Student: How does a binder grip a surface that mixes negatively charged glutamates, exposed strand backbone and a small hydrophobic patch? That is the problem posed by this site on a DUF4926 domain-containing protein from Cyanophyceae.

The target is: MNETIKLLDVVALTEDLPEVNLYRGQVGTIVEILAGGKAFEVEFCDPSGRTYESLGLQPEQFIVLYFAPVSRAYSSFQVNEPR

The starting nanobody is: QVQLVESGGGLVQAGGSLRLSCAASGISVSDYDMAWYRQDPGKQRALVARIRVSGSILYDDSVKGRFTISRDNAKNTVHLQMNSLKPEDTAVYYCNARGELNYKQYWGQGTQVTVSS

Tutor: Every structure and binding effect we discuss is computed, not measured. Each trial is compared with the reference, the best design so far, and its substitutions carry forward only if they improve on it.

Student: What does Y103N do in the binder's CDR3?

Tutor: Tyr103 lies against target Leu17, Glu19, Val20 and Leu55 and hydrogen-bonds to the Gly56 backbone. The variant is predicted to bind worse. Its placement is uncertain, but a small, polar asparagine probably covers that patch poorly.

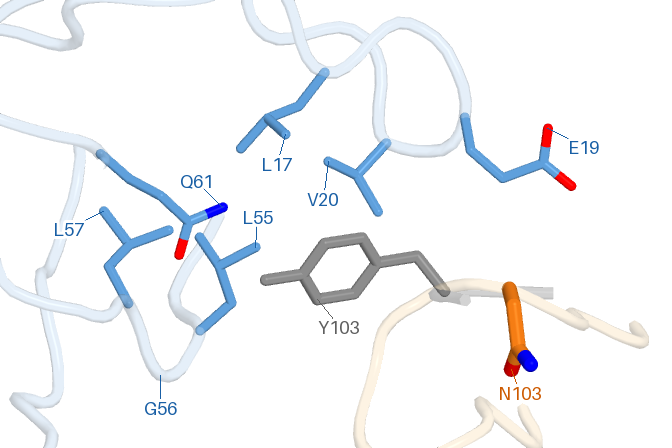
Y103N is overlaid on the reference pose, with the old side chain gray, the new one orange, and target residues, including Leu17, Val20 and Leu55, blue. Here and below, any dashes link polar atoms that lie close in one sampled model; the text follows the consensus of the predictions, so the two can differ.

Student: And R50N with R52N, in CDR2?

Tutor: Binder Arg50 forms a salt bridge with target Glu53 and a hydrogen bond to the target's Ser54 backbone, while Arg52 pairs with target Glu41. The predicted loss is large, and no reliable pose emerges. Short, neutral side chains presumably cannot replace those charge pairs.

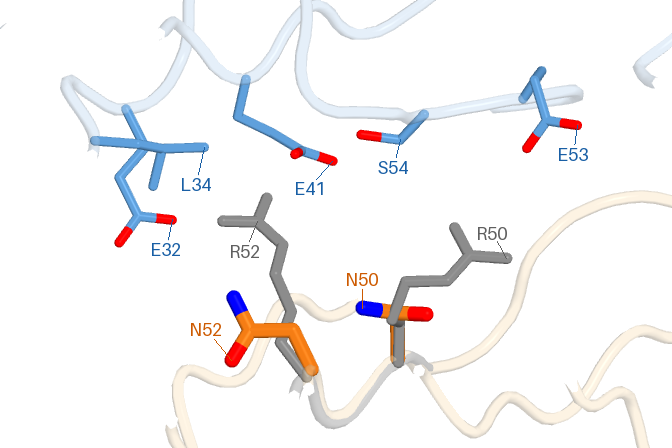
R50N and R52N are overlaid on the reference pose near target Glu32, Glu41 and Glu53.

Student: What about R52Y with R98M?

Tutor: Arg52 pairs with target Glu41, and Arg98, in CDR3, engages target Glu53 and the Ser54 backbone. This is a far poorer predicted binder, with no dependable placement. Losing positive charge is the likely cause, though this trial cannot apportion the blame.

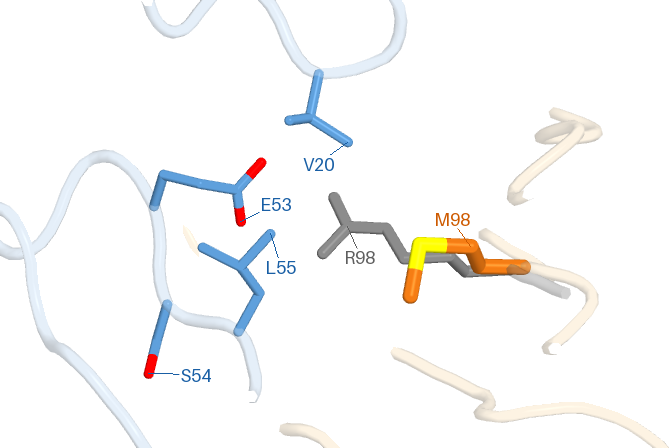
R98M is overlaid on the reference pose beside target Val20, Glu53 and Ser54.

Student: What happens with G99D in CDR3?

Tutor: Gly99 has no steady contact with the target. The predicted effect is positive, so G99D joins the reference. Aspartate makes no lasting contact either, so the contacts leave this gain unexplained.

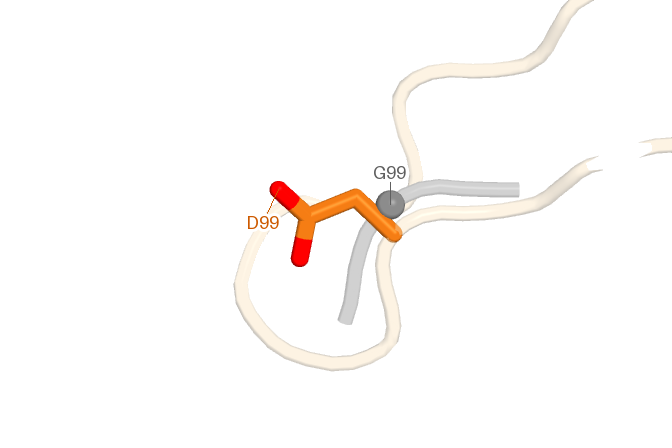
G99D is shown with no target residue close enough to draw.

Student: How does Y103T fare?

Tutor: In this reference, Tyr103 touches target Leu17 and Leu55 and bonds to the Gly56 backbone. The variant is expected to be a weaker binder. Threonine only grazes target Gln58, and the nanobody shifts: binder Ser54 gains a hydrogen bond to target Glu32, while framework Leu47 loses its backbone bond to target Thr51. The ring may help hold the whole pose in place.

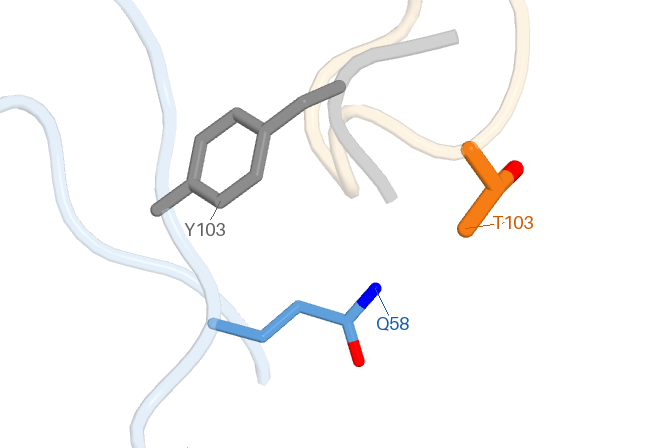
Y103T appears near target Gln58, with the old binder laid onto the new pose.

Student: And R50Y together with Y103V?

Tutor: Binder Arg50 holds target Glu53 and the Ser54 backbone, and Tyr103 covers the target's leucines. The pair is predicted to bind far worse and cannot be placed with confidence. Giving up a salt bridge and giving up the ring could both contribute.

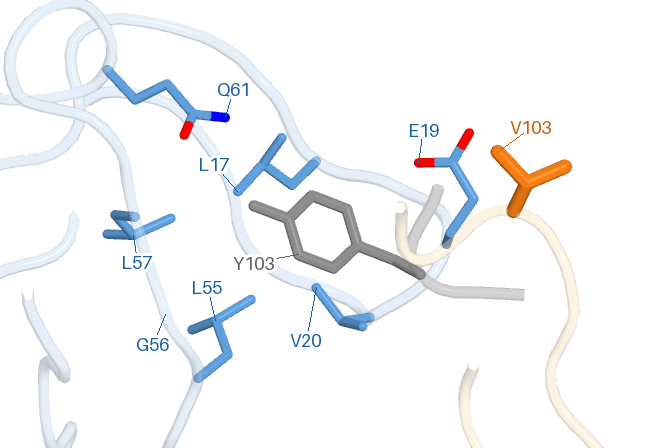
Y103V is overlaid on the reference pose by target Leu17, Val20 and Leu55.

Student: What does R52Y do alone?

Tutor: Here Arg52 forms salt bridges with target Glu32 and Glu41. Replacing it brings a large predicted loss, without a trustworthy pose. Tyrosine offers bulk and a hydroxyl, so what this acidic spot probably misses is the charge.

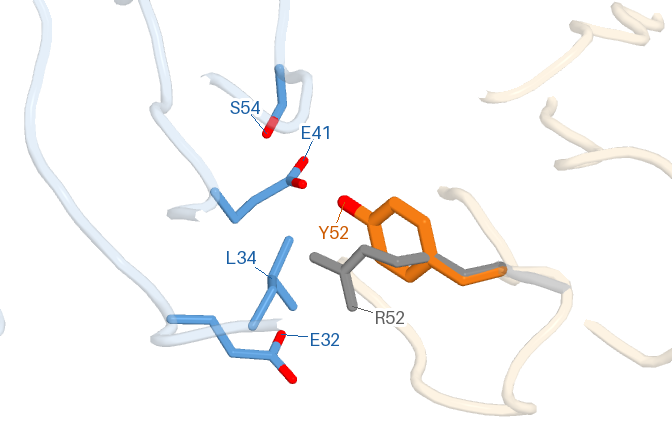
R52Y is overlaid on the reference pose near target Glu32, Leu34 and Glu41.

Student: What about D33R in CDR1?

Tutor: Asp33 makes no consistent target contact. The variant is expected to be a stronger binder, and D33R is kept. Arg33 pairs with target Glu53 and bonds to the Ser54 backbone. Binder Arg50 leaves those partners for target Glu32 and Glu41, binder Ser56 bonds to Glu32, and Arg52 loses its packing against Glu41. Swapping a negative charge for a positive one seems to let the arginines share out the glutamates.

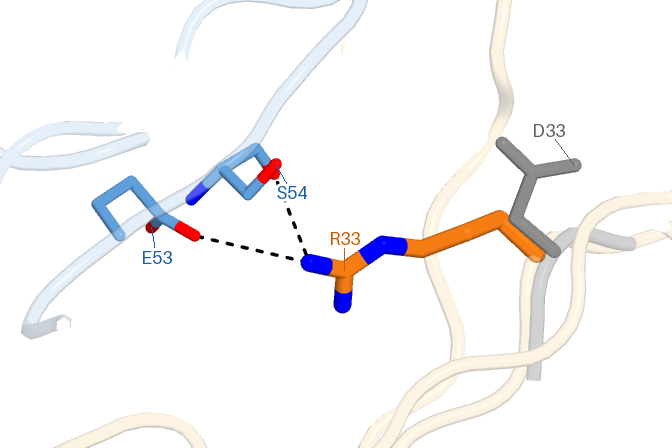
D33R is shown with target Glu53 and Ser54.

Student: And L101A with N102S, in CDR3?

Tutor: Neither Leu101 nor Asn102 steadily touches the target. The result is a better predicted binder, so both substitutions carry forward. Ala101 has no regular partner and Ser102 merely brushes target Glu19, which is too little to explain the gain or credit either change.

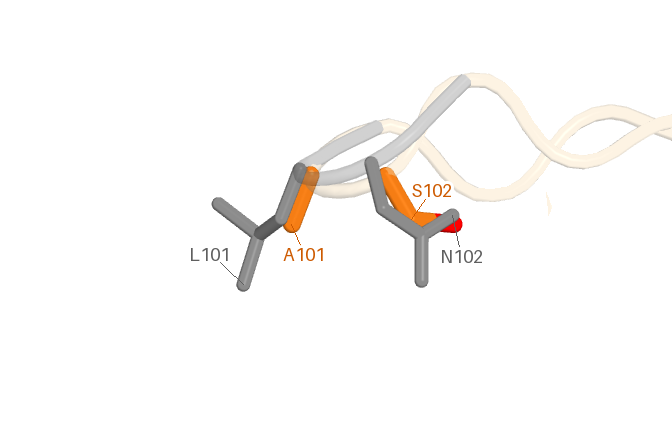
L101A and N102S are shown with no target residue near enough to draw.

Student: What comes of R98E with Y103F?

Tutor: Arg98 now rests on target Val20 besides holding Glu53 and the Ser54 backbone. Tyr103 covers target Leu17, Val20 and Leu55 and bonds to Gly56. The predicted effect is strongly negative, and the pose is unresolved. Repulsion between the new glutamate and target Glu53 is plausible, but the phenylalanine's share is unknown.

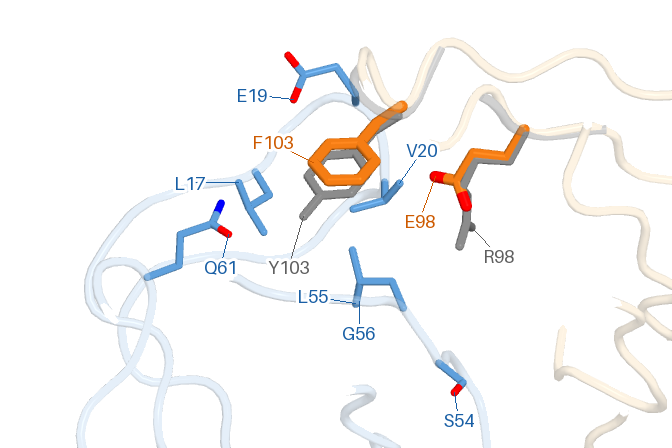
R98E and Y103F are overlaid on the reference pose near target Val20, Ser54 and Leu55.

Student: How about Y103W with Q105M?

Tutor: Tyr103 sits on that same patch, and Gln105, also in CDR3, bonds to the target's Glu19 backbone. This variant is predicted to bind much worse. Tryptophan spreads onto target Glu19 and Leu57, and methionine meets Val20, but both backbone hydrogen bonds disappear and binder Arg98 comes off Val20. The added bulk apparently fails to compensate, though either substitution could be responsible.

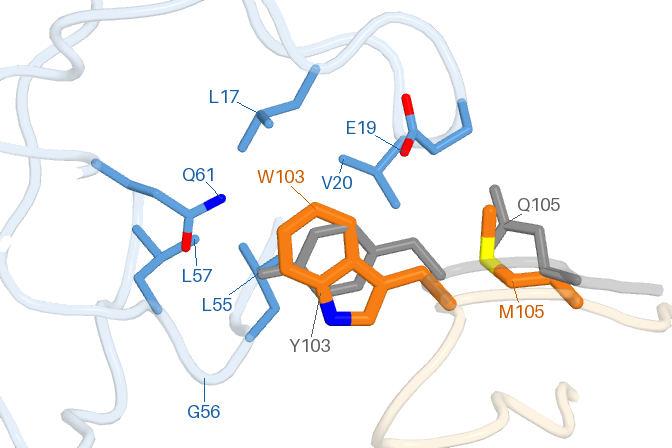
Y103W and Q105M are shown with target Leu17, Glu19, Val20, Leu55 and Leu57.

Student: And L58V with Y103P?

Tutor: Leu58, in CDR2, only skims target Val31, Glu43 and Ser54, whereas Tyr103 covers the hydrophobic patch. A much weaker binder is expected, with no clear pose. Proline removes the aromatic ring and constrains the loop, a likely cause, but valine's effect is not separated.

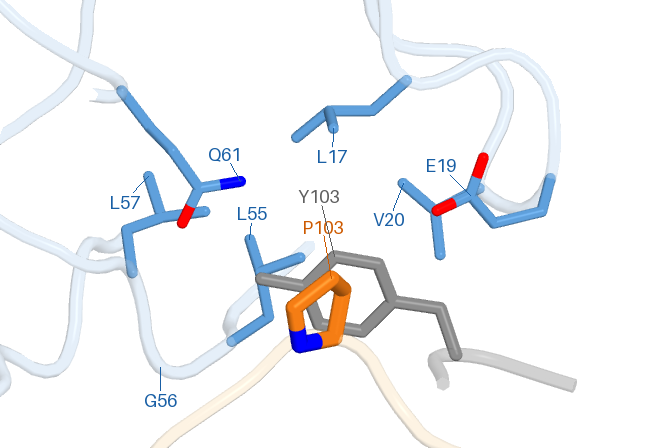
Y103P is shown with target Leu17, Val20, Leu55 and Gly56.

Student: What do I57P and D99P do?

Tutor: Neither Ile57 in CDR2 nor Asp99 has a stable target contact. There is a large predicted loss, and the placement is unreliable. Contacts do not account for it; either proline might distort the backbone that positions nearby arginines.

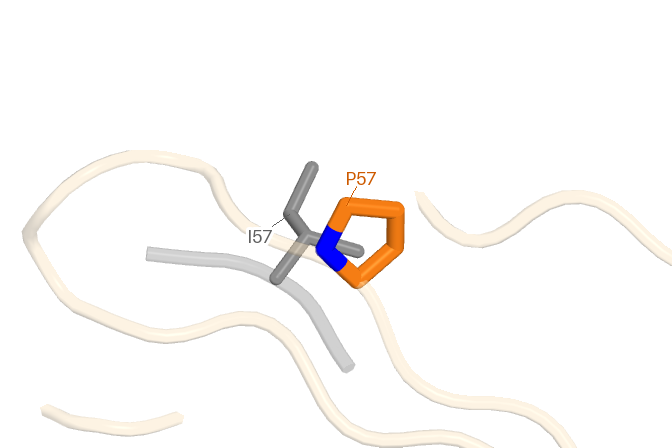
I57P is shown with no target residue within drawing range.

Student: What about S54A with L58G, in the binder's CDR2?

Tutor: Binder Ser54 has no steady partner, and Leu58 lightly touches target Val31, Glu43 and Ser54. This gives a predicted gain, and both substitutions enter the reference. Neither new residue holds the target, but binder Leu47 now packs against target Ser54, binder Arg50 packs against target Glu41, and Tyr103 bonds to target Gln61. Trimming may let the surfaces settle together, though neither change is isolated.

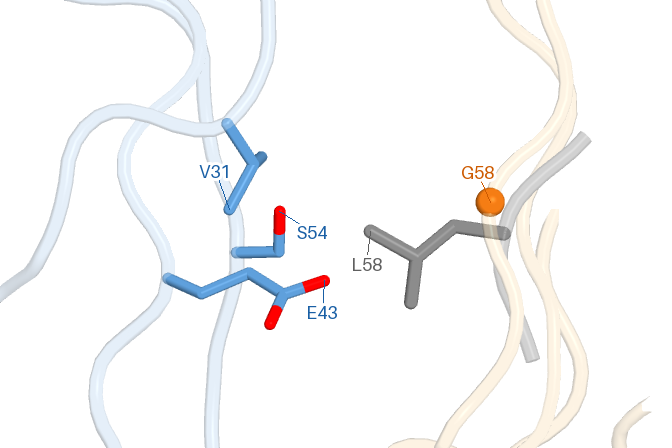
L58G is shown with target Val31, Glu43 and Ser54.

Student: What does R98Y do?

Tutor: Arg98 contacts target Val20, Glu53 and the Ser54 backbone. The variant is a much poorer predicted binder, lacking a convincing pose. Even with Arg33 also on that glutamate, this position appears to need arginine's charge and hydrogen bonding.

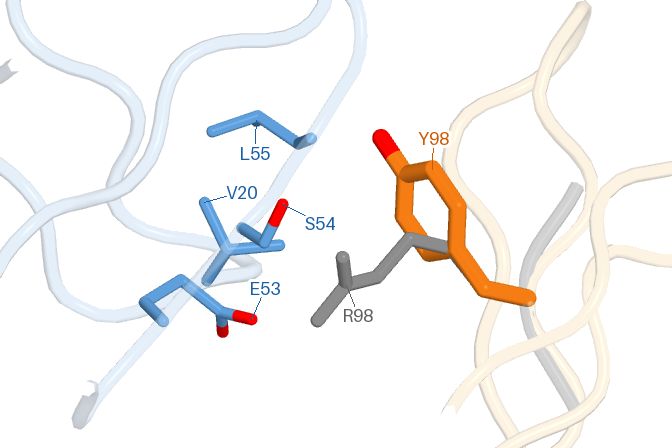
R98Y is overlaid on the reference pose beside target Val20, Glu53 and Ser54.

Student: And Y103H?

Tutor: Tyr103 lies on target Leu17, Val20 and Leu55 and bonds to Gln61 and the Gly56 backbone. Predicted binding is about unchanged, so the reference keeps tyrosine. Histidine preserves the packing without either hydrogen bond, suggesting that a flat ring of suitable size matters more than those bonds.

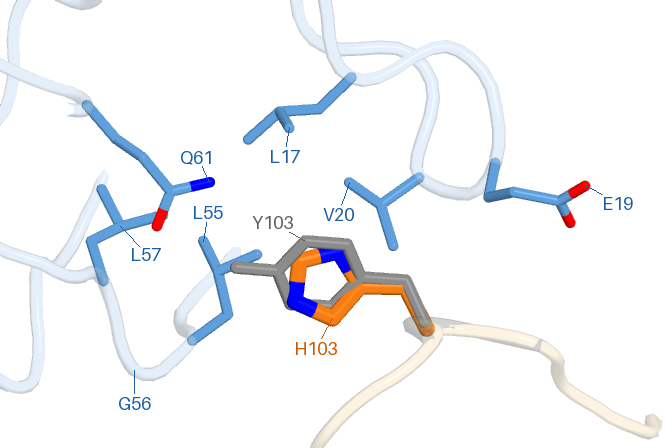
Y103H is shown with target Leu17, Val20, Leu55, Gly56 and Gln61.

Student: Which design comes out best overall?

Tutor: The one carrying D33R, S54A, L58G, G99D, L101A and N102S. It is predicted to bind far better than the start, with a confidently modelled interface.

Its sequence is: QVQLVESGGGLVQAGGSLRLSCAASGISVSDYRMAWYRQDPGKQRALVARIRVAGSIGYDDSVKGRFTISRDNAKNTVHLQMNSLKPEDTAVYYCNARDEASYKQYWGQGTQVTVSS

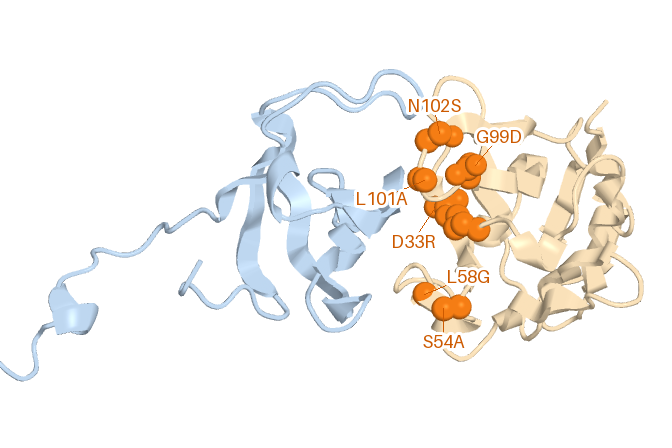
The final complex shows the target in pale blue, the binder in pale orange, and side chains that differ from the start as orange spheres.

Student: So what does this target want from a binder?

Tutor: The predictions favor arginines facing its glutamates: binder Arg33 and Arg98 at target Glu53 and the Ser54 backbone, and binder Arg50 and Arg52 around target Glu32 and Glu41. They favor a tyrosine or histidine ring at binder position 103, over target Leu17, Val20 and Leu55. Hydrogen bonds complete the modelled interface, from binder Tyr37 to target Glu53, Leu47 and Asp60 to target Thr51, Ser56 to target Glu32, and Gln105 to target Glu19.

Small residues suit binder positions 54, 58, 101 and 102, although that evidence comes from pairs. The predictions argue against replacing the interface arginines or putting a small, nonaromatic residue at 103. Less certainly, they also disfavor prolines in these loops and the bulky pairing of Trp103 with Met105.